A minibinder against a bacterial STAS domain-containing protein

The target is a STAS domain-containing protein from bacteria.

Target sequence: MITGMHLTPIGEGNVLLEPGEGLDASDPDAYLVEMIDRLQQLSARRLIYDLKSIPLIDTLYYEWLLSVNSMCQIAGIEMVVVNIRPPVAYNLALMIKETPPFGCALDVDGAREGNYTSRADFSS

Starting binder: NKNFLNSVYLPTLLFLIKYLIAKAEGDEEEMERLAEEAGVLSEELDKEEGIFIAYMEKDGTKFKATLYLPSDFDYDNITAESFYDVYLELEEV

Computed backbone of the complex, before any changes:
Amino acid sequence: MITGMHLTPIGEGNVLLEPGEGLDASDPDAYLVEMIDRLQQLSARRLIYDLKSIPLIDTLYYEWLLSVNSMCQIAGIEMVVVNIRPPVAYNLALMIKETPPFGCALDVDGAREGNYTSRADFSS
Amino acid sequence: NKNFLNSVYLPTLLFLIKYLIAKAEGDEEEMERLAEEAGVLSEELDKEEGIFIAYMEKDGTKFKATLYLPSDFDYDNITAESFYDVYLELEEV
């Protein structure tokens, strides 16, 4: 029961996160503990963060994504972001000088199949 | 290989966007840095057709990236809105 997001188990340890209008990225502490508890209850191994409904991101939203990734790493869960629209890719290009610390796949199927970019892929 | 192409999709898109931004700024040093980092073998921008092609190599695999830009793309004033109708196609070569 987390405001501003929907968590859907989609099999094989994958959980789909769909952000909604009520998500307040400026207050990560309001969400993170409950979200990780829920993911652990679902025996999640991978969190698939779906940006399909997100037309633009700013620095606060990117910091929120970093916070989610950090908590997932602590819990042994791999975070993968999917459905990044080109305008969002432009926003990311301005905010980051290196690859993001989370995985990035084309779509949900790519994330489920492990077909995504990681921090290690960029640094090699 | 679809798995390989999916794995390089976002890094390739980020590179192409950063390259266009650096080009708009006349920052030739940044363009060279980006191209080396991304493994670019050759590239060509056709502003009249709105086609940006880069041949790239990663982990021994060569691929072609084609970025399709809309006819009203403003190469001198790039914003997030410039990318609403942009499309990236990848293929192994």

All structures and binding effects described here come from computation, not measurement.

1. With p.Phe83Asn in place, predicted binding falls sharply. In the starting binder, Phe83 of helix 3 rests against the target's Pro86, Pro87 and Tyr90, whereas this candidate has no reliable bound structure. A small polar amide is probably a poor partner for these rings. The starting binder remains the current lead.

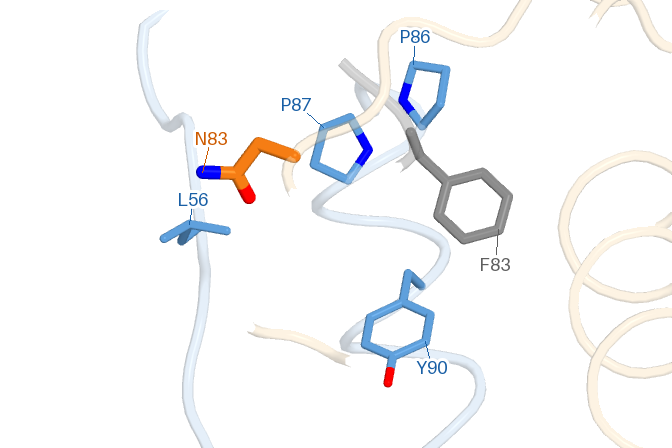
The p.Phe83Asn candidate laid onto the earlier pose, with the old side chain gray, the new one orange, and target Leu56, Pro86, Pro87 and Tyr90 blue. The close-ups each come from a single predicted structure, whose polar contacts are dashed; the text counts only contacts that most of the models share.

2. Against the current lead, the candidate carrying p.Ile17Gln and p.Ile78Glu is predicted to bind far more weakly. Ile17, in binder helix 1, meets target Ala89 and Tyr90. Ile78, in a binder loop, lies against the same tyrosine and hydrogen-bonds to it through its own backbone. The candidate cannot be placed with confidence, plausibly because polar groups are costly to bury here, though either substitution could be responsible.

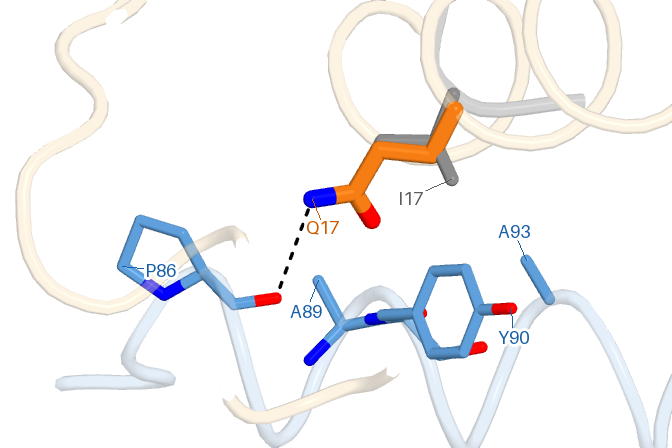
The p.Ile17Gln substitution beside target Pro86, Ala89, Tyr90 and Ala93.

3. On its own, p.Ile17Asn makes predicted binding much weaker, and again no dependable complex emerges. One polar replacement facing target Ala89 and Tyr90 is thus enough for a large loss, suggesting that binder position 17 needs a hydrophobic side chain.

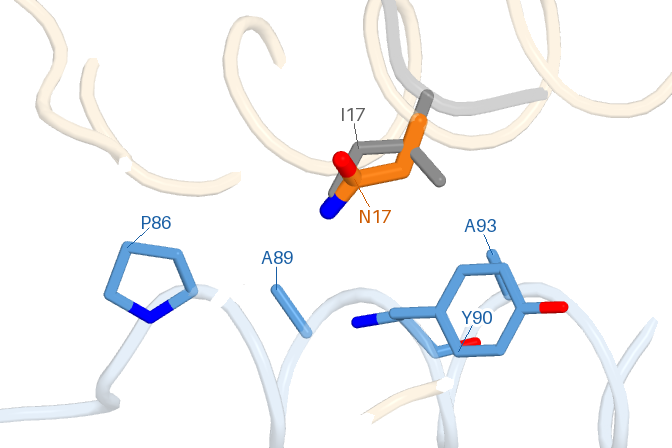
The p.Ile17Asn substitution beside target Pro86, Ala89, Tyr90 and Ala93.

4. With p.Val8Ile and p.Lys18Ile in helix 1, computed binding falls. Binder position 8, previously without a steady partner, now grazes target Thr117. The binder's Ile18 keeps the lysine's contact with target Ala93 but loses its hydrogen bond to the backbone of target Ile96. That loss is the likelier cause, although the substitutions are not tested apart.

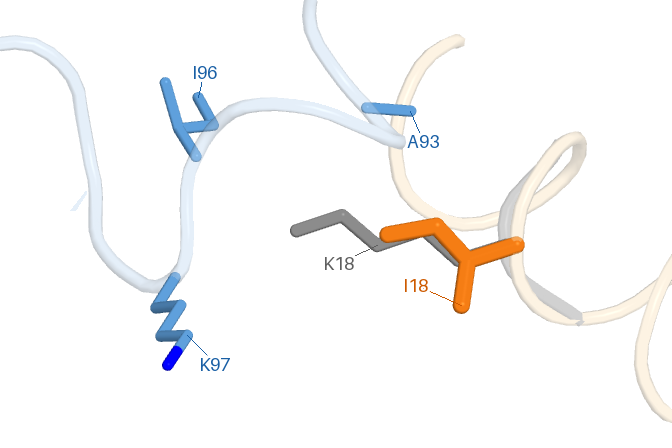
The p.Lys18Ile substitution with target Ala93, Ile96 and Lys97.

5. Compared with the current lead, the p.Tyr9Phe candidate is expected to bind more weakly. Either ring at this helix 1 position leans on target Leu106, so the contacts do not explain why removing the hydroxyl matters.

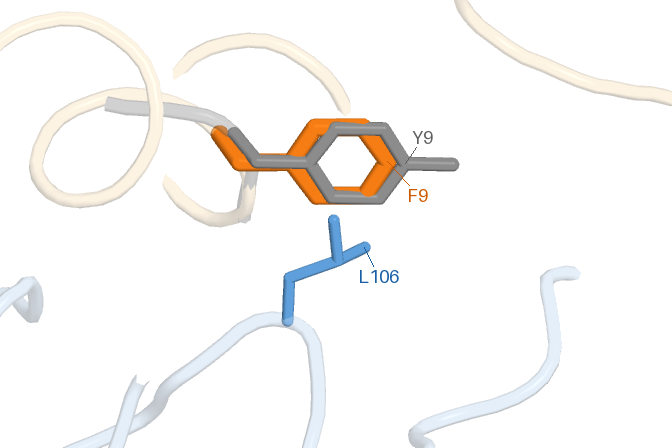
The p.Tyr9Phe substitution next to target Leu106.

6. The substitution p.Asp76Glu makes essentially no difference to predicted binding. Neither acidic side chain in this binder loop holds a lasting contact with the target, which fits the outcome. The starting binder is still the current lead.

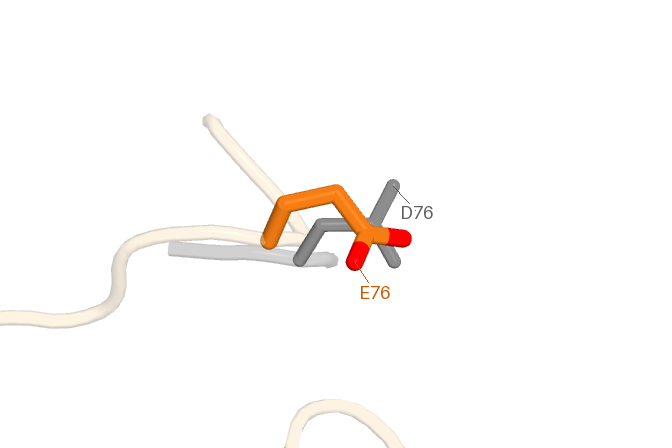
The p.Asp76Glu substitution, with no target residue near enough to draw.

7. With p.Leu10Phe and p.Lys18Arg in place, predicted binding rises. In binder helix 1, Phe10 keeps the leucine's contacts with target Ile84 and Cys104 and also reaches Leu92 and Pro100, apparently filling a hydrophobic recess more fully. The binder's Arg18 preserves the contact with target Ala93 and the hydrogen bond to the Ile96 backbone, and adds packing against Lys97. Binder Leu14 loses touch with target Ala89. Either substitution may supply the gain, and both pass into the new current lead.

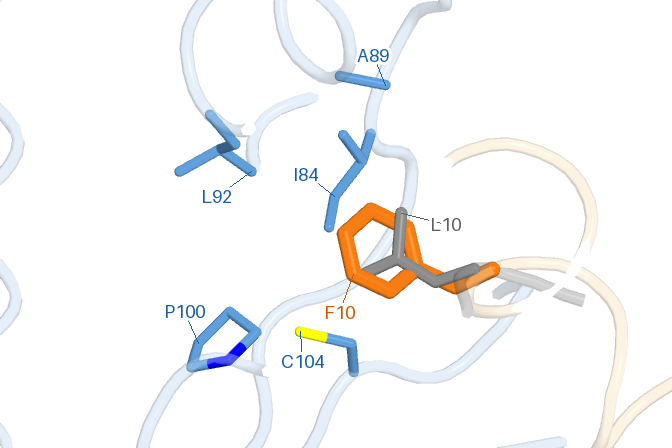
The p.Leu10Phe substitution among target Ile84, Ala89, Leu92, Pro100 and Cys104.

8. The p.Ala80Gly candidate and the current lead are predicted to bind about equally. Ala80 in binder helix 3 sits against target Tyr90, while glycine only brushes that residue and Pro87. The methyl group seems to contribute little, and the substitution is not kept.

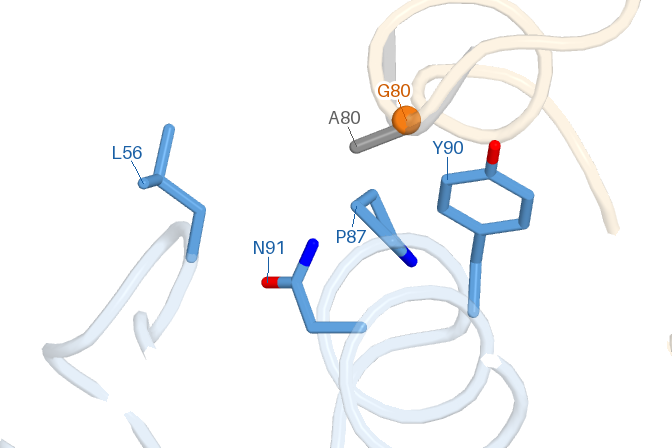
The p.Ala80Gly substitution near target Leu56, Pro87, Tyr90 and Asn91.

9. Together, p.Ile17Leu and p.Ile21Val make modelled binding weaker. In binder helix 1, Leu17 still meets target Ala89 and Tyr90, but the shorter Val21 scarcely reaches the tyrosine that Ile21 presses against. A new contact between binder Pro11 and target Thr117 does not compensate. Looser packing around target Tyr90 is a plausible cause, though the altered branching at binder position 17 may also matter.

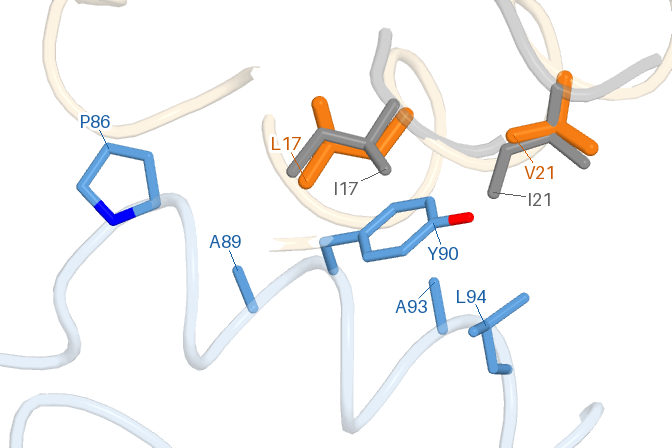
The p.Ile17Leu and p.Ile21Val substitutions with target Pro86, Ala89, Tyr90, Ala93 and Leu94.

10. With p.Leu13Tyr in place, predicted binding drops steeply. Leu13 of binder helix 1 fits against target Pro86 and Ala89, whereas the tyrosine candidate finds no convincing bound arrangement. The site may be too tight for a long ring with a polar tip.

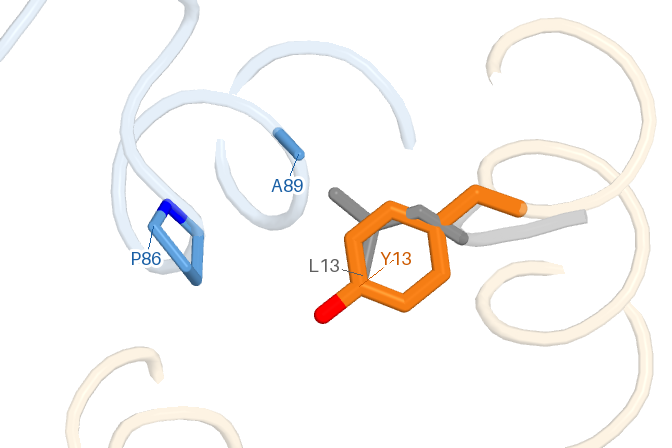
The p.Leu13Tyr substitution facing target Pro86 and Ala89.

11. Relative to the current lead, the candidate with p.Phe10Leu and p.Thr79Val is computed to bind more weakly. Binder Leu10 retains target Ile84 and Cys104 but gives up Leu92 and Pro100, while binder loop position 79 only skims target Tyr90 with either side chain. Binder Asn6 and Leu14 regain contact with target Leu106 and Ala89, respectively. The result points to the value of the binder's Phe10 without isolating it.

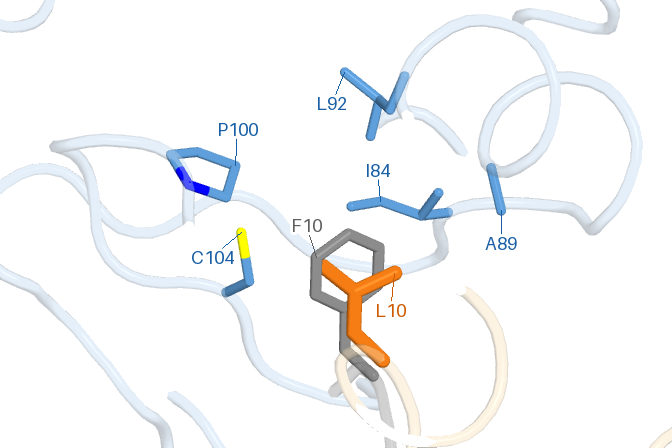
The p.Phe10Leu substitution among target Ile84, Ala89, Leu92, Pro100 and Cys104.

12. Combining p.Asn3Phe, p.Tyr9His, p.Arg18Ile and p.Tyr84Asn makes predicted binding far weaker. In the binder's opening loop, Phe3 touches target Asn115 without the former hydrogen bond, and in helix 1 His9 stays on target Leu106. Binder Ile18 keeps target Ala93 but loses Lys97 and the bond to the Ile96 backbone. In binder helix 3, Asn84 hardly reaches target Pro87, the tyrosine's partner. Several losses probably add up.

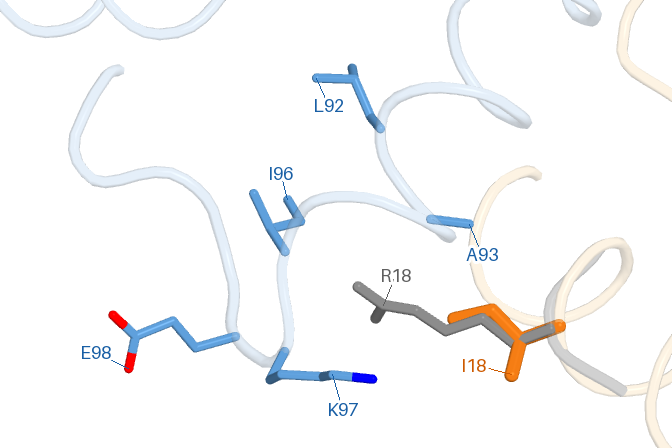
The p.Arg18Ile substitution with target Leu92, Ala93, Ile96, Lys97 and Glu98.

13. With p.Arg18Ala alone, expected binding falls. Alanine forfeits the arginine's contacts with target Ala93 and Lys97 and its hydrogen bond to the Ile96 backbone. This suggests that binder position 18 benefits from reach and a hydrogen-bond donor. Candidate 7 remains the current lead.

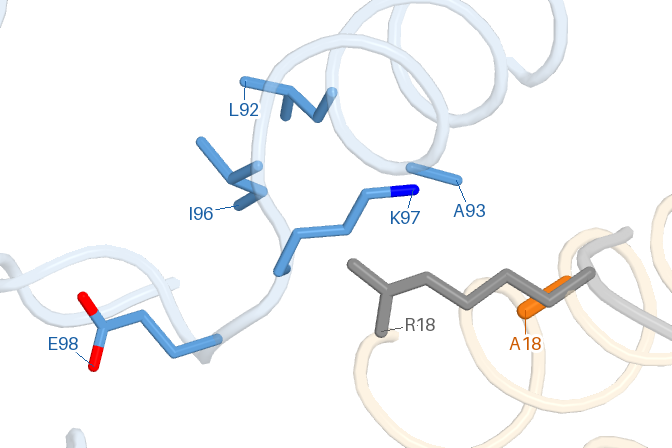
The p.Arg18Ala substitution with target Leu92, Ala93, Ile96, Lys97 and Glu98.

14. Set against the current lead, the candidate bearing p.Leu14Ile, p.Ile17Val, p.Ala80Met and p.Tyr84Phe is predicted to bind much more weakly. In binder helix 1, position 14 trades target Ala93 for Ala89, Val17 keeps target Tyr90 but loses Ala89, and Arg18 parts from target Lys97. In binder helix 3, Met80 extends beyond target Tyr90 to Leu56, Pro87 and Asn91, while Phe84 stays on target Pro87. Binder Pro11 also gains target Thr117 and Phe122. Disturbed packing along helix 1 may outweigh these additions, but no single substitution can be blamed.

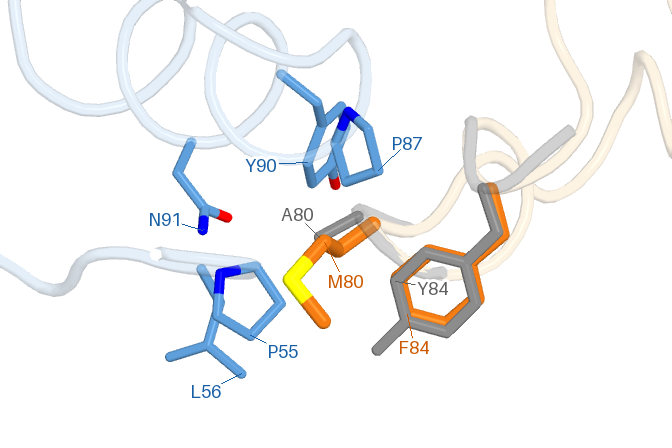
The p.Ala80Met and p.Tyr84Phe substitutions near target Pro55, Leu56, Pro87, Tyr90 and Asn91.

15. The substitution p.Arg18Trp makes predicted binding stronger. Like arginine, tryptophan contacts target Ala93 and Lys97 and hydrogen-bonds to the Ile96 backbone. It adds packing against target Ile96 and Glu98 and a hydrogen bond to the Ala93 backbone. Nearby, binder Leu14 gains target Thr99 and binder Ile17 gains target Ala93. The indole probably suits this junction of helix and loop because it combines a donor with a broad, flat face. This candidate becomes the current lead.

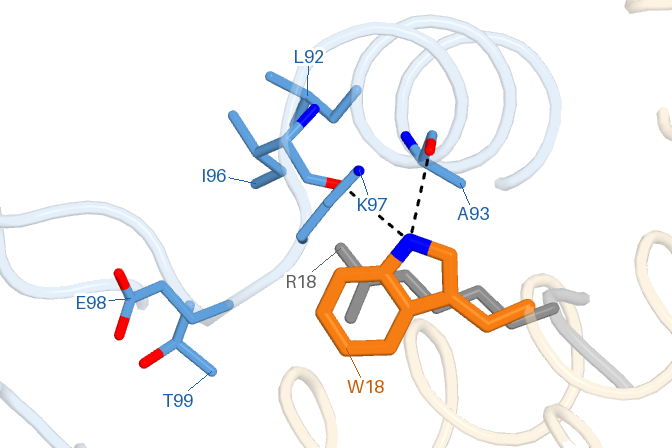
The p.Arg18Trp substitution with target Leu92, Ala93, Ile96, Lys97, Glu98 and Thr99.

16. With p.Ser7Lys, p.Val8Phe, p.Glu36Lys and p.Asp59Glu in place, computed binding rises. Lys7 in binder helix 1 keeps the serine's contacts with target Asn115 and Tyr116, and its backbone now hydrogen-bonds to target Thr117. The binder's Phe8 and loop residue Glu59 newly graze that threonine, while Lys36 in helix 2 stays out of contact. Binder Asn3 exchanges its packing and earlier bond with target Asn115 for a bond from its own backbone, and binder Asn6 regains target Leu106. Better seating against the target loop may explain the gain, though individual contributions are unresolved. All four substitutions are kept.

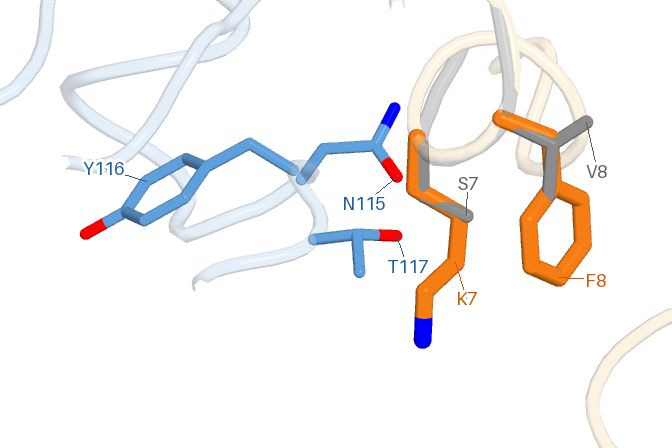
The p.Ser7Lys and p.Val8Phe substitutions beside target Asn115, Tyr116 and Thr117.

Candidate 16 is the best design overall, with a confidently modelled interface and predicted binding far stronger than that of the starting binder. It carries p.Ser7Lys, p.Val8Phe, p.Leu10Phe, p.Lys18Trp, p.Glu36Lys and p.Asp59Glu.

Final binder: NKNFLNKFYFPTLLFLIWYLIAKAEGDEEEMERLAKEAGVLSEELDKEEGIFIAYMEKEGTKFKATLYLPSDFDYDNITAESFYDVYLELEEV

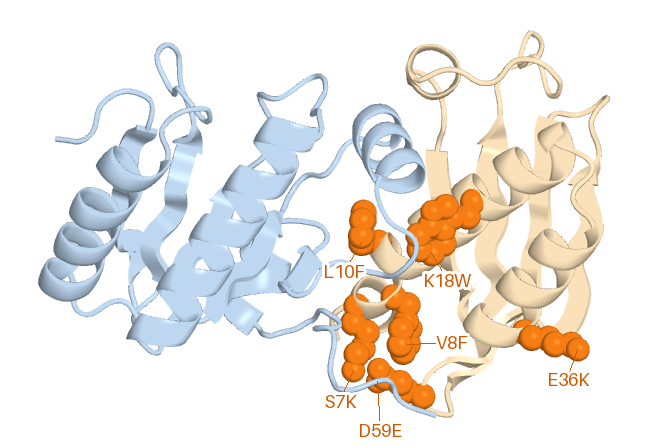
The whole final complex, with the target pale blue, the binder pale orange, and side chains that differ from the start as orange spheres.

The predictions favor a binder that covers the target helix from Pro86 to Ala93 with closely fitted hydrophobic side chains. The binder's Leu13, Ile17, Ile21, Ile78 and Phe83 form this surface, largely around target Tyr90, with binder Tyr84 against target Pro87. Binder position 18 does best with a large side chain that can donate a hydrogen bond to the target backbone, tryptophan leading those tried. Phenylalanine appears preferable at binder position 10, and tyrosine at position 9. Backbone hydrogen bonds from binder positions 3 and 7 to target Asn115 and Thr117 accompany the best result, although no side-chain preference is isolated there.

The predictions argue against small polar residues at binder positions 17 and 83, tyrosine at 13 and alanine at 18. Less certainly, they disfavor isoleucine at 18 and reshaping the isoleucines at 17 and 21. Glutamate at 76 and glycine at 80 are tolerated but bring no predicted gain.